# Minibinder designs against acetyl-CoA decarbonylase/synthase complex subunit epsilon

Target sequence: MIVLNDRIIPWQPTVIAGPKQAMLVTPETATMMIKKARRPLMVVGPLAKRQEVLEHTVKIIRHFDLPVVATADTYRALSEAGIESEPHGIVEITNLLKDPSWEGIRGEGQHDLVIFIGCIYYIASQGLSSLKHFAPHIKTLTICKTFHSNADASFPNMDDDEWFRYLEKMYAE

Starting binder: SKEKKLKIIERYIKSYLQFRKFFEEEYIKQQENGGEGITDEEFEEAMKELEEDFESFLERRLNK

Predicted starting complex, target first:
Amino acid sequence: MIVLNDRIIPWQPTVIAGPKQAMLVTPETATMMIKKARRPLMVVGPLAKRQEVLEHTVKIIRHFDLPVVATADTYRALSEAGIESEPHGIVEITNLLKDPSWEGIRGEGQHDLVIFIGCIYYIASQGLSSLKHFAPHIKTLTICKTFHSNADASFPNMDDDEWFRYLEKMYAE
Amino acid sequence: SKEKKLKIIERYIKSYLQFRKFFEEEYIKQQENGGEGITDEEFEEAMKELEEDFESFLERRLNK
């Protein structure tokens, strides 16, 4: 059992231990990572269908003009909120990201930063581990409520109020 | 090309099976060790998502 920020870290069967664990980042640092990326991609999972999370997610997508992949049945909620997305499960998008010849969501080339929100923790954790091992040329950022040690950069564990404040700081002036 | 698209499908199928196998095996190890972690409900939800995403992938590729 691992505790970070007074919270039990979820089950992590594919954790990469040691110096390769994610760097804890602030919303300001996360924002700078996105602004510096040439081909960022946001992956939005089914947990973002919760209305409060969806509203923040939509504002972040619009603020940075991000291409979006929706896992599971999330594409419908995003479409209803006015956001276009491509439906790809975590295994599918992970394989596309590992393929250096993939042209990316917008046809501009392989992505250099992938941002995750709302994926089931355990599925995302395994996908992130695969990317870190097989696609080290792509930086991964998780802006989830729960810390993801397998990402390159991650928000800390937070309750809802703290998390929504973090998300708001990414798109508010 | 057709050949590149077929290889993408093949690679996905192999990756899906490996992902599912590893996830199931680690879940079983957790249950045998009595450790805290994913609940049976959370595991079933994750497995359902993986299966539904796999079915969706196949449907999209077969229907073009």

All structures and binding changes here are computational predictions, not experimental observations.

## Design 1: E26Q

E26Q was predicted to strengthen binding and became the running best. Like the glutamate, the glutamine in the binder's first helix lay against target W11 and P13, while binder E49 gained contact with target I120. A neutral amide may suit that nonpolar patch better than a charge.

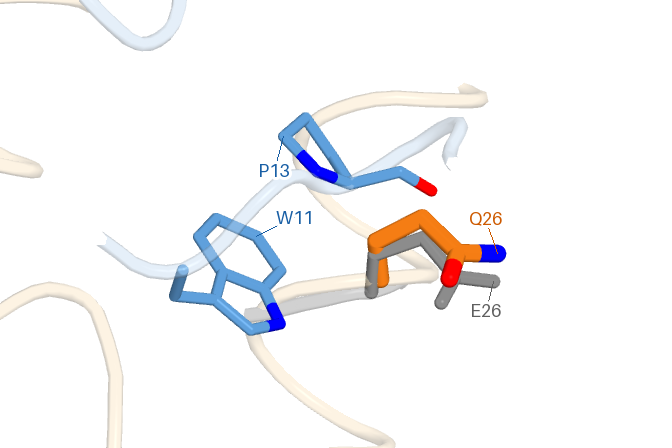
E26Q beside target W11 and P13, with the old side chain gray, the new one orange and target residues blue. These views use one predicted model apiece and draw its polar contacts as dashes; only those that persist from model to model count as bonds in the text.

## Design 2: F19Y/D53E

Computed binding went down with F19Y/D53E, so neither edit was kept. In the first helix, Y19 traded target I90 for G127 and lost the backbone hydrogen bond to Q126. In the second, the longer E53 bonded to the target backbone at I90, V91 and E92 instead of A72. Either change could have been responsible.

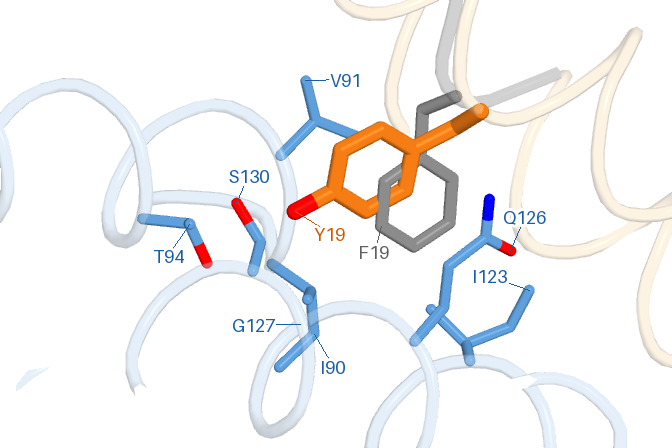
F19Y among target I90, V91, Q126 and G127.

## Design 3: F19Y/I38P

F19Y/I38P was disfavored by the calculation and dropped. Y19 again lacked phenylalanine's contact with target I90 and its backbone bond to Q126. In the binder's loop, proline still touched target W11 but lost Y122, which isoleucine had covered.

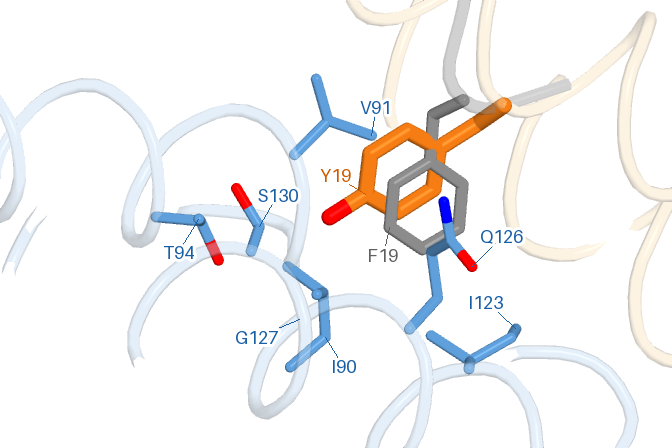
F19Y near target V91, I123 and Q126.

## Design 4: R11K/E42D/L50P/F57L

R11K/E42D/L50P/F57L was predicted to weaken binding sharply and was discarded. No reliable placement emerged for the binder. The original residues had engaged target D99, Y122, I123 and E92, respectively. A proline inside the second helix was a plausible culprit, since it interrupts backbone hydrogen bonding, but it was not tested alone.

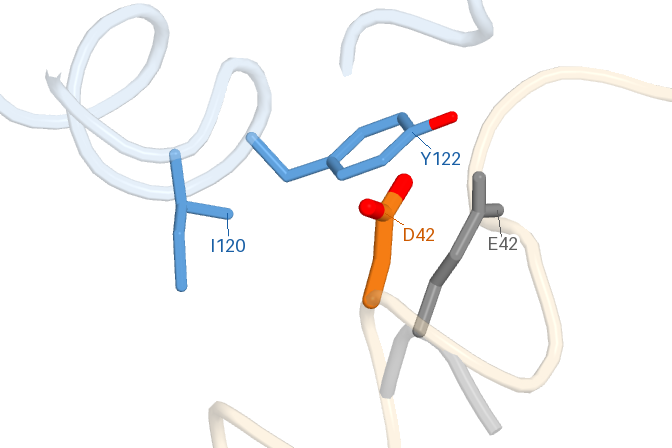
E42D near target I120 and Y122, with the variant laid onto the earlier pose.

## Design 5: F19T/D53L

With F19T/D53L, computed binding fell steeply, and the pair was rejected. The binding arrangement was again uncertain. Threonine removed the ring that had rested on target I90, V91 and Q126, and leucine could not replace aspartate's hydrogen bond to the target A72 backbone. Both losses may have mattered.

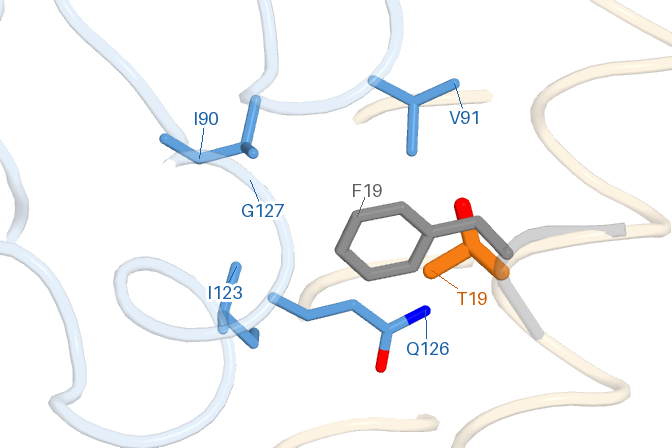
F19T near target I90, V91 and Q126, with the variant laid onto the earlier pose.

## Design 6: E44K

E44K left computed binding about the same and was not retained. Neither side chain at this second-helix position made lasting contact with the target, which probably explains why reversing the charge mattered little.

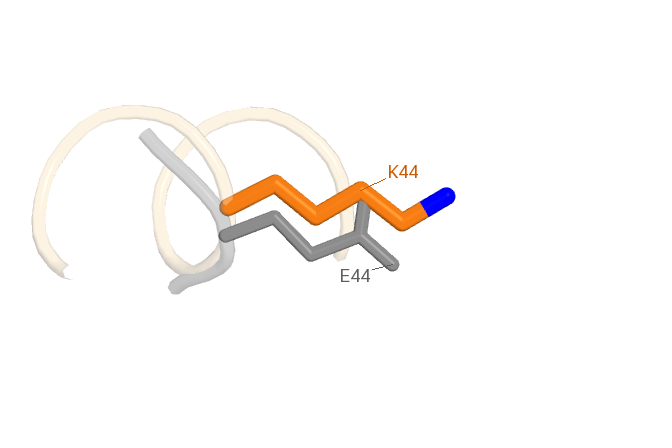
E44K, with no target residue close enough to draw.

## Design 7: R11Y

The calculation was indifferent to R11Y, and arginine stayed. This first-helix position exchanged a salt bridge with target D99 for ring contact with N95. The salt bridge was apparently dispensable, or the new packing made up for it.

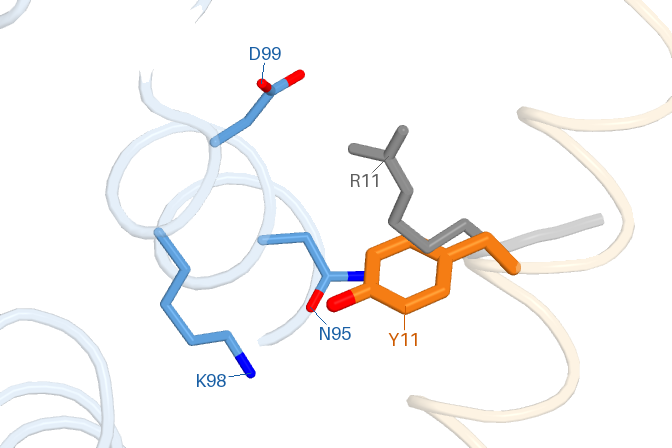
R11Y beside target N95, K98 and D99.

## Design 8: F19W/F22N/E42Q/D53E

F19W/F22N/E42Q/D53E barely moved computed binding and was set aside. The larger W19 reached target T94 and G127 but lacked the backbone bond to Q126. N22 kept target Q126 while giving up P13 and T14, Q42 let go of Y122, and E53 moved its bonding to the backbone from I90 to E92. Gains and losses may have cancelled.

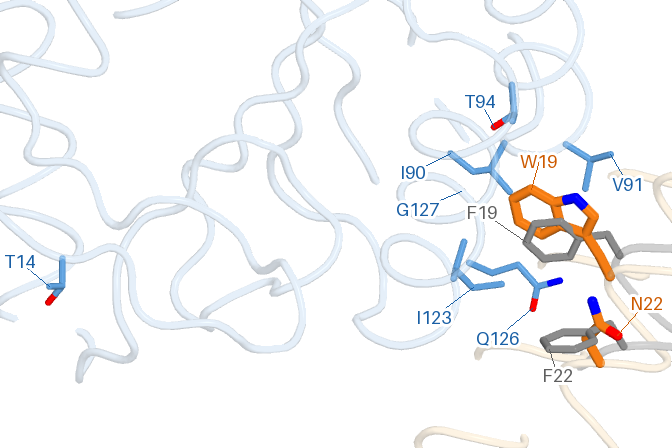
F19W/F22N near target T14, V91, T94 and Q126.

## Design 9: Y12N

Computed binding went up with Y12N, which joined E26Q in the running best. Tyrosine in the first helix had leaned on target V91 and E92, whereas asparagine met N95 and hydrogen-bonded to it. A short amide, able to both donate and accept hydrogen bonds, seemed a better match here than a bulky ring.

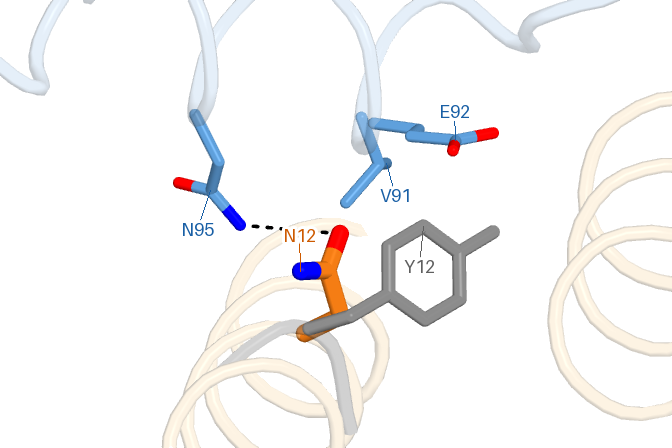
Y12N beside target V91, E92 and N95.

## Design 10: I13L/F19W/F22I/D53E

I13L/F19W/F22I/D53E made no clear difference to computed binding and was not kept. Position 13 stayed clear of the target. W19 added target T94 and G127 but lost I123 and the Q126 backbone bond, while I22 only grazed T14 and Q126. E53 preserved the bond to the target A72 backbone and added another to I90, with no net benefit from the set.

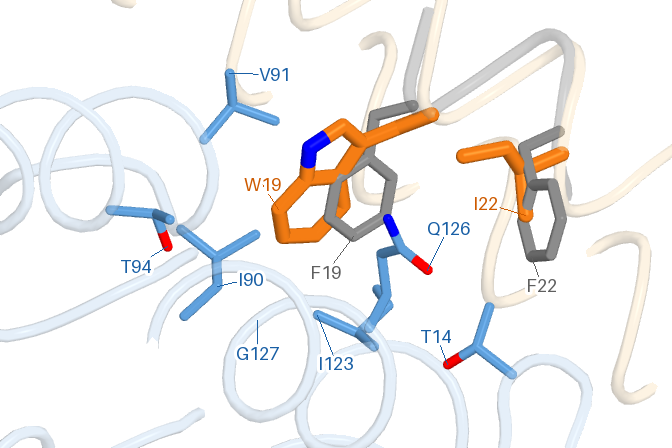
F19W/F22I near target T14, T94, I123 and Q126.

## Design 11: F19Y/F23L

F19Y/F23L was favored by the calculation, and both edits entered the running best. Unlike in designs 2 and 3, Y19 retained the backbone bond to target Q126 and also bonded to the G127 backbone, though it left I90 and I123. A helical turn away, L23 only brushed target Y122, where phenylalanine had packed. The smaller neighbor may have let tyrosine settle, but N12 was also new since those designs, and neither edit was isolated.

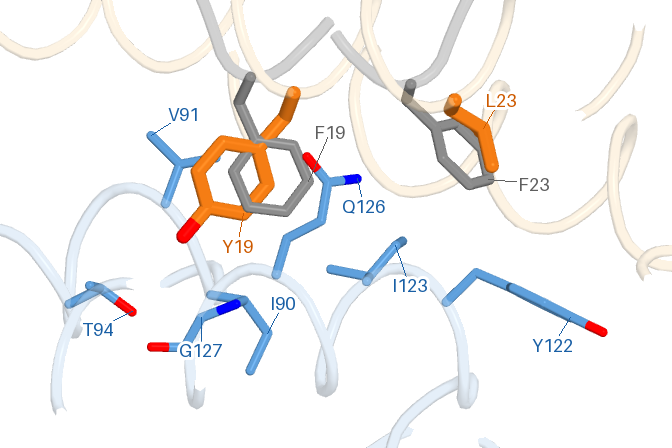
F19Y/F23L near target Y122, Q126 and G127.

## Design 12: N12Y/E36K/D53Q/R61K

N12Y/E36K/D53Q/R61K was predicted to weaken binding, leaving the running best unchanged. Y12 gave up the hydrogen bond to target N95, undoing design 9 and probably contributing to the decline. Q53 bonded to the target backbone at T71 and I90 instead of A72, and K61 lost the salt bridge to E92. Loop position 36 remained out of contact.

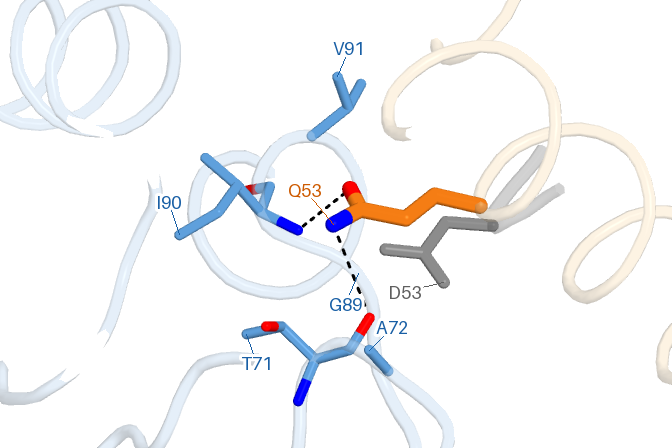
D53Q near target T71, A72, G89 and I90.

## Design 13: R61Y

Computed binding held steady with R61Y, which was not adopted. At the end of the second helix, a salt bridge to target E92 gave way to a glancing contact. That charge pair appeared to contribute little, perhaps because it lay at the interface's edge.

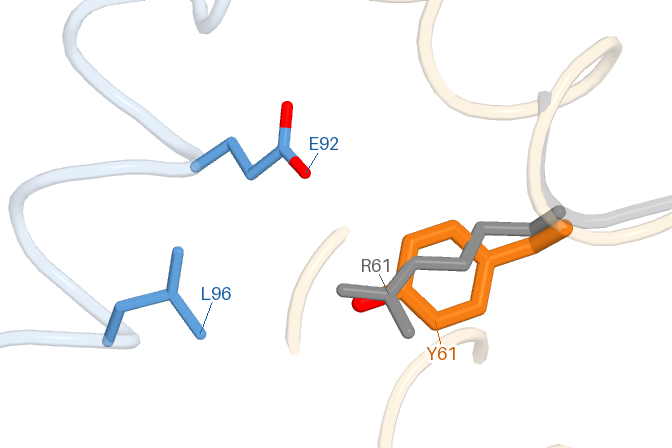
R61Y beside target E92 and L96.

## Design 14: E36D

E36D had essentially no effect on computed binding and was left out. Neither acidic side chain engaged the target consistently from the loop, so shortening it changed little.

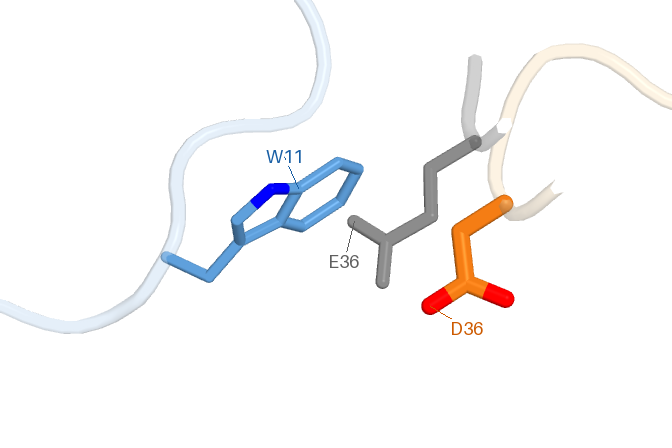
E36D with target W11 nearby.

## Design 15: L50Q

The calculation disfavored L50Q, so leucine stayed in the second helix. Glutamine still lay against target I123, but binder E49 lost contact with I120. A polar amide was probably a poorer partner for isoleucine's hydrocarbon side chain, even though the contact survived.

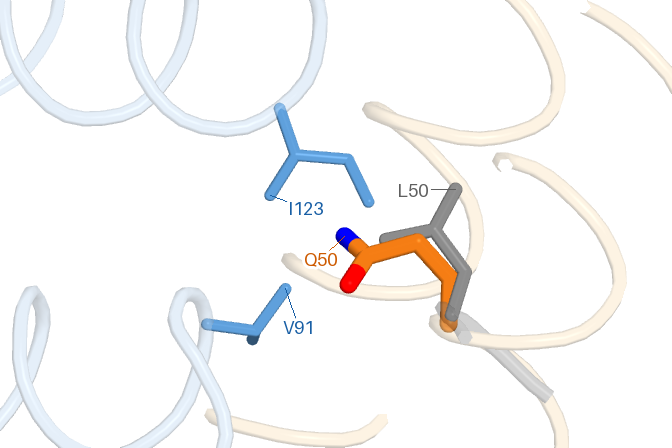
L50Q beside target V91 and I123.

## Design 16: Y19W/F22I

Y19W/F22I was neutral in the calculation and was passed over. Tryptophan spread onto target I90, T94 and I123 and kept the Q126 backbone bond, but lost the bond to G127. I22 retained target Q126 without T14. As in designs 8 and 10, broader coverage by tryptophan came with no overall gain.

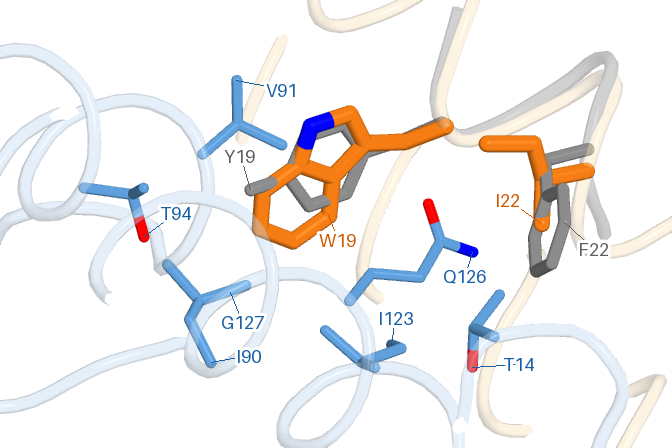
Y19W/F22I among target T14, I90, T94, Q126 and G127.

## Design 17: F22N/E25A/E36D/I38P

F22N/E25A/E36D/I38P was predicted to strengthen binding, and the whole set was carried forward. N22 left target T14 but hydrogen-bonded to Q126, while position 25 stayed off the interface. In the loop, D36 now rested on target P10 and W11 and bonded to the W11 backbone. P38 maintained contact with target Y122, and binder G37 gained a backbone bond to it.

E36D alone had done nothing, so proline's rigidity may have helped position the loop. Yet I38P had also been part of disfavored design 3, suggesting that any benefit depended on its surroundings.

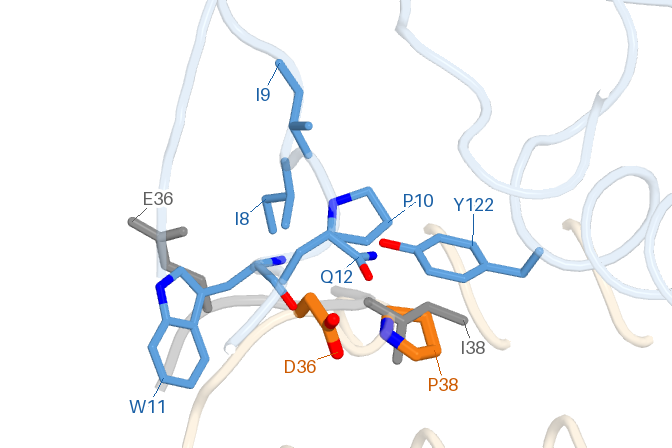
E36D/I38P near target P10, W11 and Y122, with the old binder laid onto the new pose.

## Design 18: Y19F/Q26E/D36E/P38M

Computed binding was about level after Y19F/Q26E/D36E/P38M, and the running best stood. F19 lost the bond to target G127 but picked up I123. E26 touched target P13, E36 hardly reached W11, and M38 stayed on Y122, although binder G37 and E42 stopped bonding to it. The contacts did not explain why these losses cost so little.

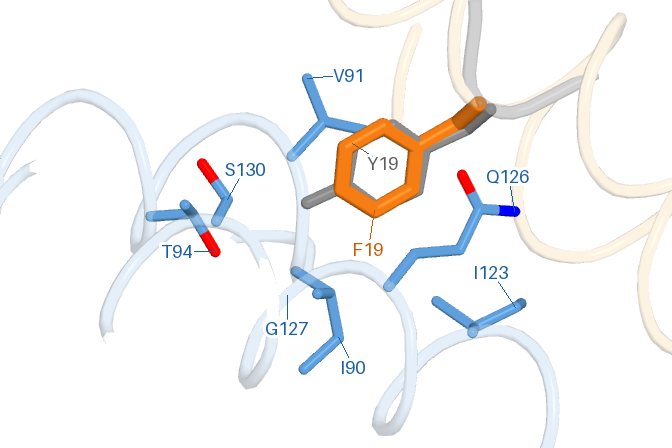
Y19F near target V91, I123, Q126 and G127.

## Design 19: L23F/D36T/E45N/F57W

L23F/D36T/E45N/F57W drove computed binding far down and was rejected. The binder shifted on the target: T36 touched M1 instead of P10 and W11, N45 left I120, and binder G37 and E42 lost their hold on Y122. F23 packed against target Y122 and W57 bonded to E92, evidently without compensating. The bulkier rings or the altered loop could have caused the shift.

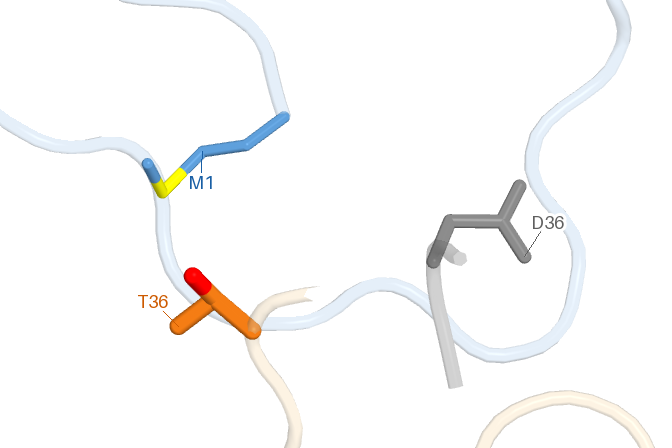
D36T beside target M1, with the old binder laid onto the new pose.

## What this target wants from a binder

Design 17 was the overall best, with a confidently modelled interface and far stronger predicted binding than the start. It carried Y12N/F19Y/F22N/F23L/E25A/E26Q/E36D/I38P.

Final binder: SKEKKLKIIERNIKSYLQYRKNLEAQYIKQQENGGDGPTDEEFEEAMKELEEDFESFLERRLNK

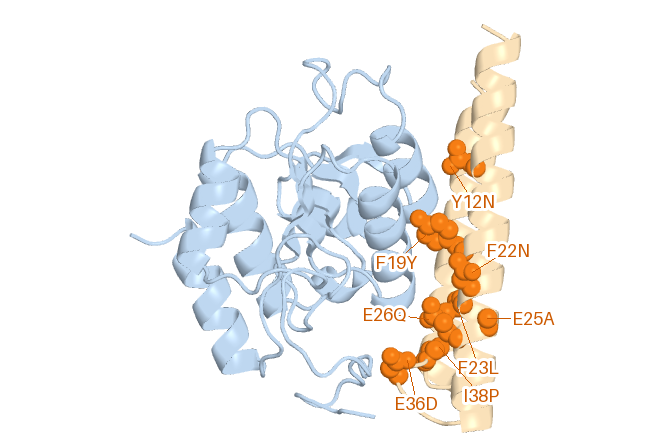
The final complex, with the target pale blue, the binder pale orange and side chains that differ from the start as orange spheres.

On the first helix, the predictions favored a short amide at binder position 12, bonding to target N95 alongside binder S15. They also supported an aromatic ring at 19 against target V91, Q126 and G127. The best design used tyrosine, with L23 nearby and N22 bonding to target Q126, but phenylalanine and tryptophan were tolerated in combinations. Glutamine at 26 helped early, though its reversal within a later set was neutral.

In the loop, the favored combination placed D36 at target P10 and W11, and G37 and P38 at Y122, although design 18 showed room for alternatives. On the second helix, the calculation preferred nonpolar leucine at 50 against target I123. Binder E42 at target Y122, D53 at the A72 backbone and F57 at E92 persisted throughout. They were edited only in combinations, none of which improved computed binding. Positions 11, 44 and 61 each tolerated a very different side chain.

The predictions argued against tyrosine at binder position 12 and glutamine at 50. The largest computed losses came from sets that put proline in the second helix, removed both the ring at 19 and the polar group at 53, or enlarged positions 23 and 57 while also changing 36 and 45.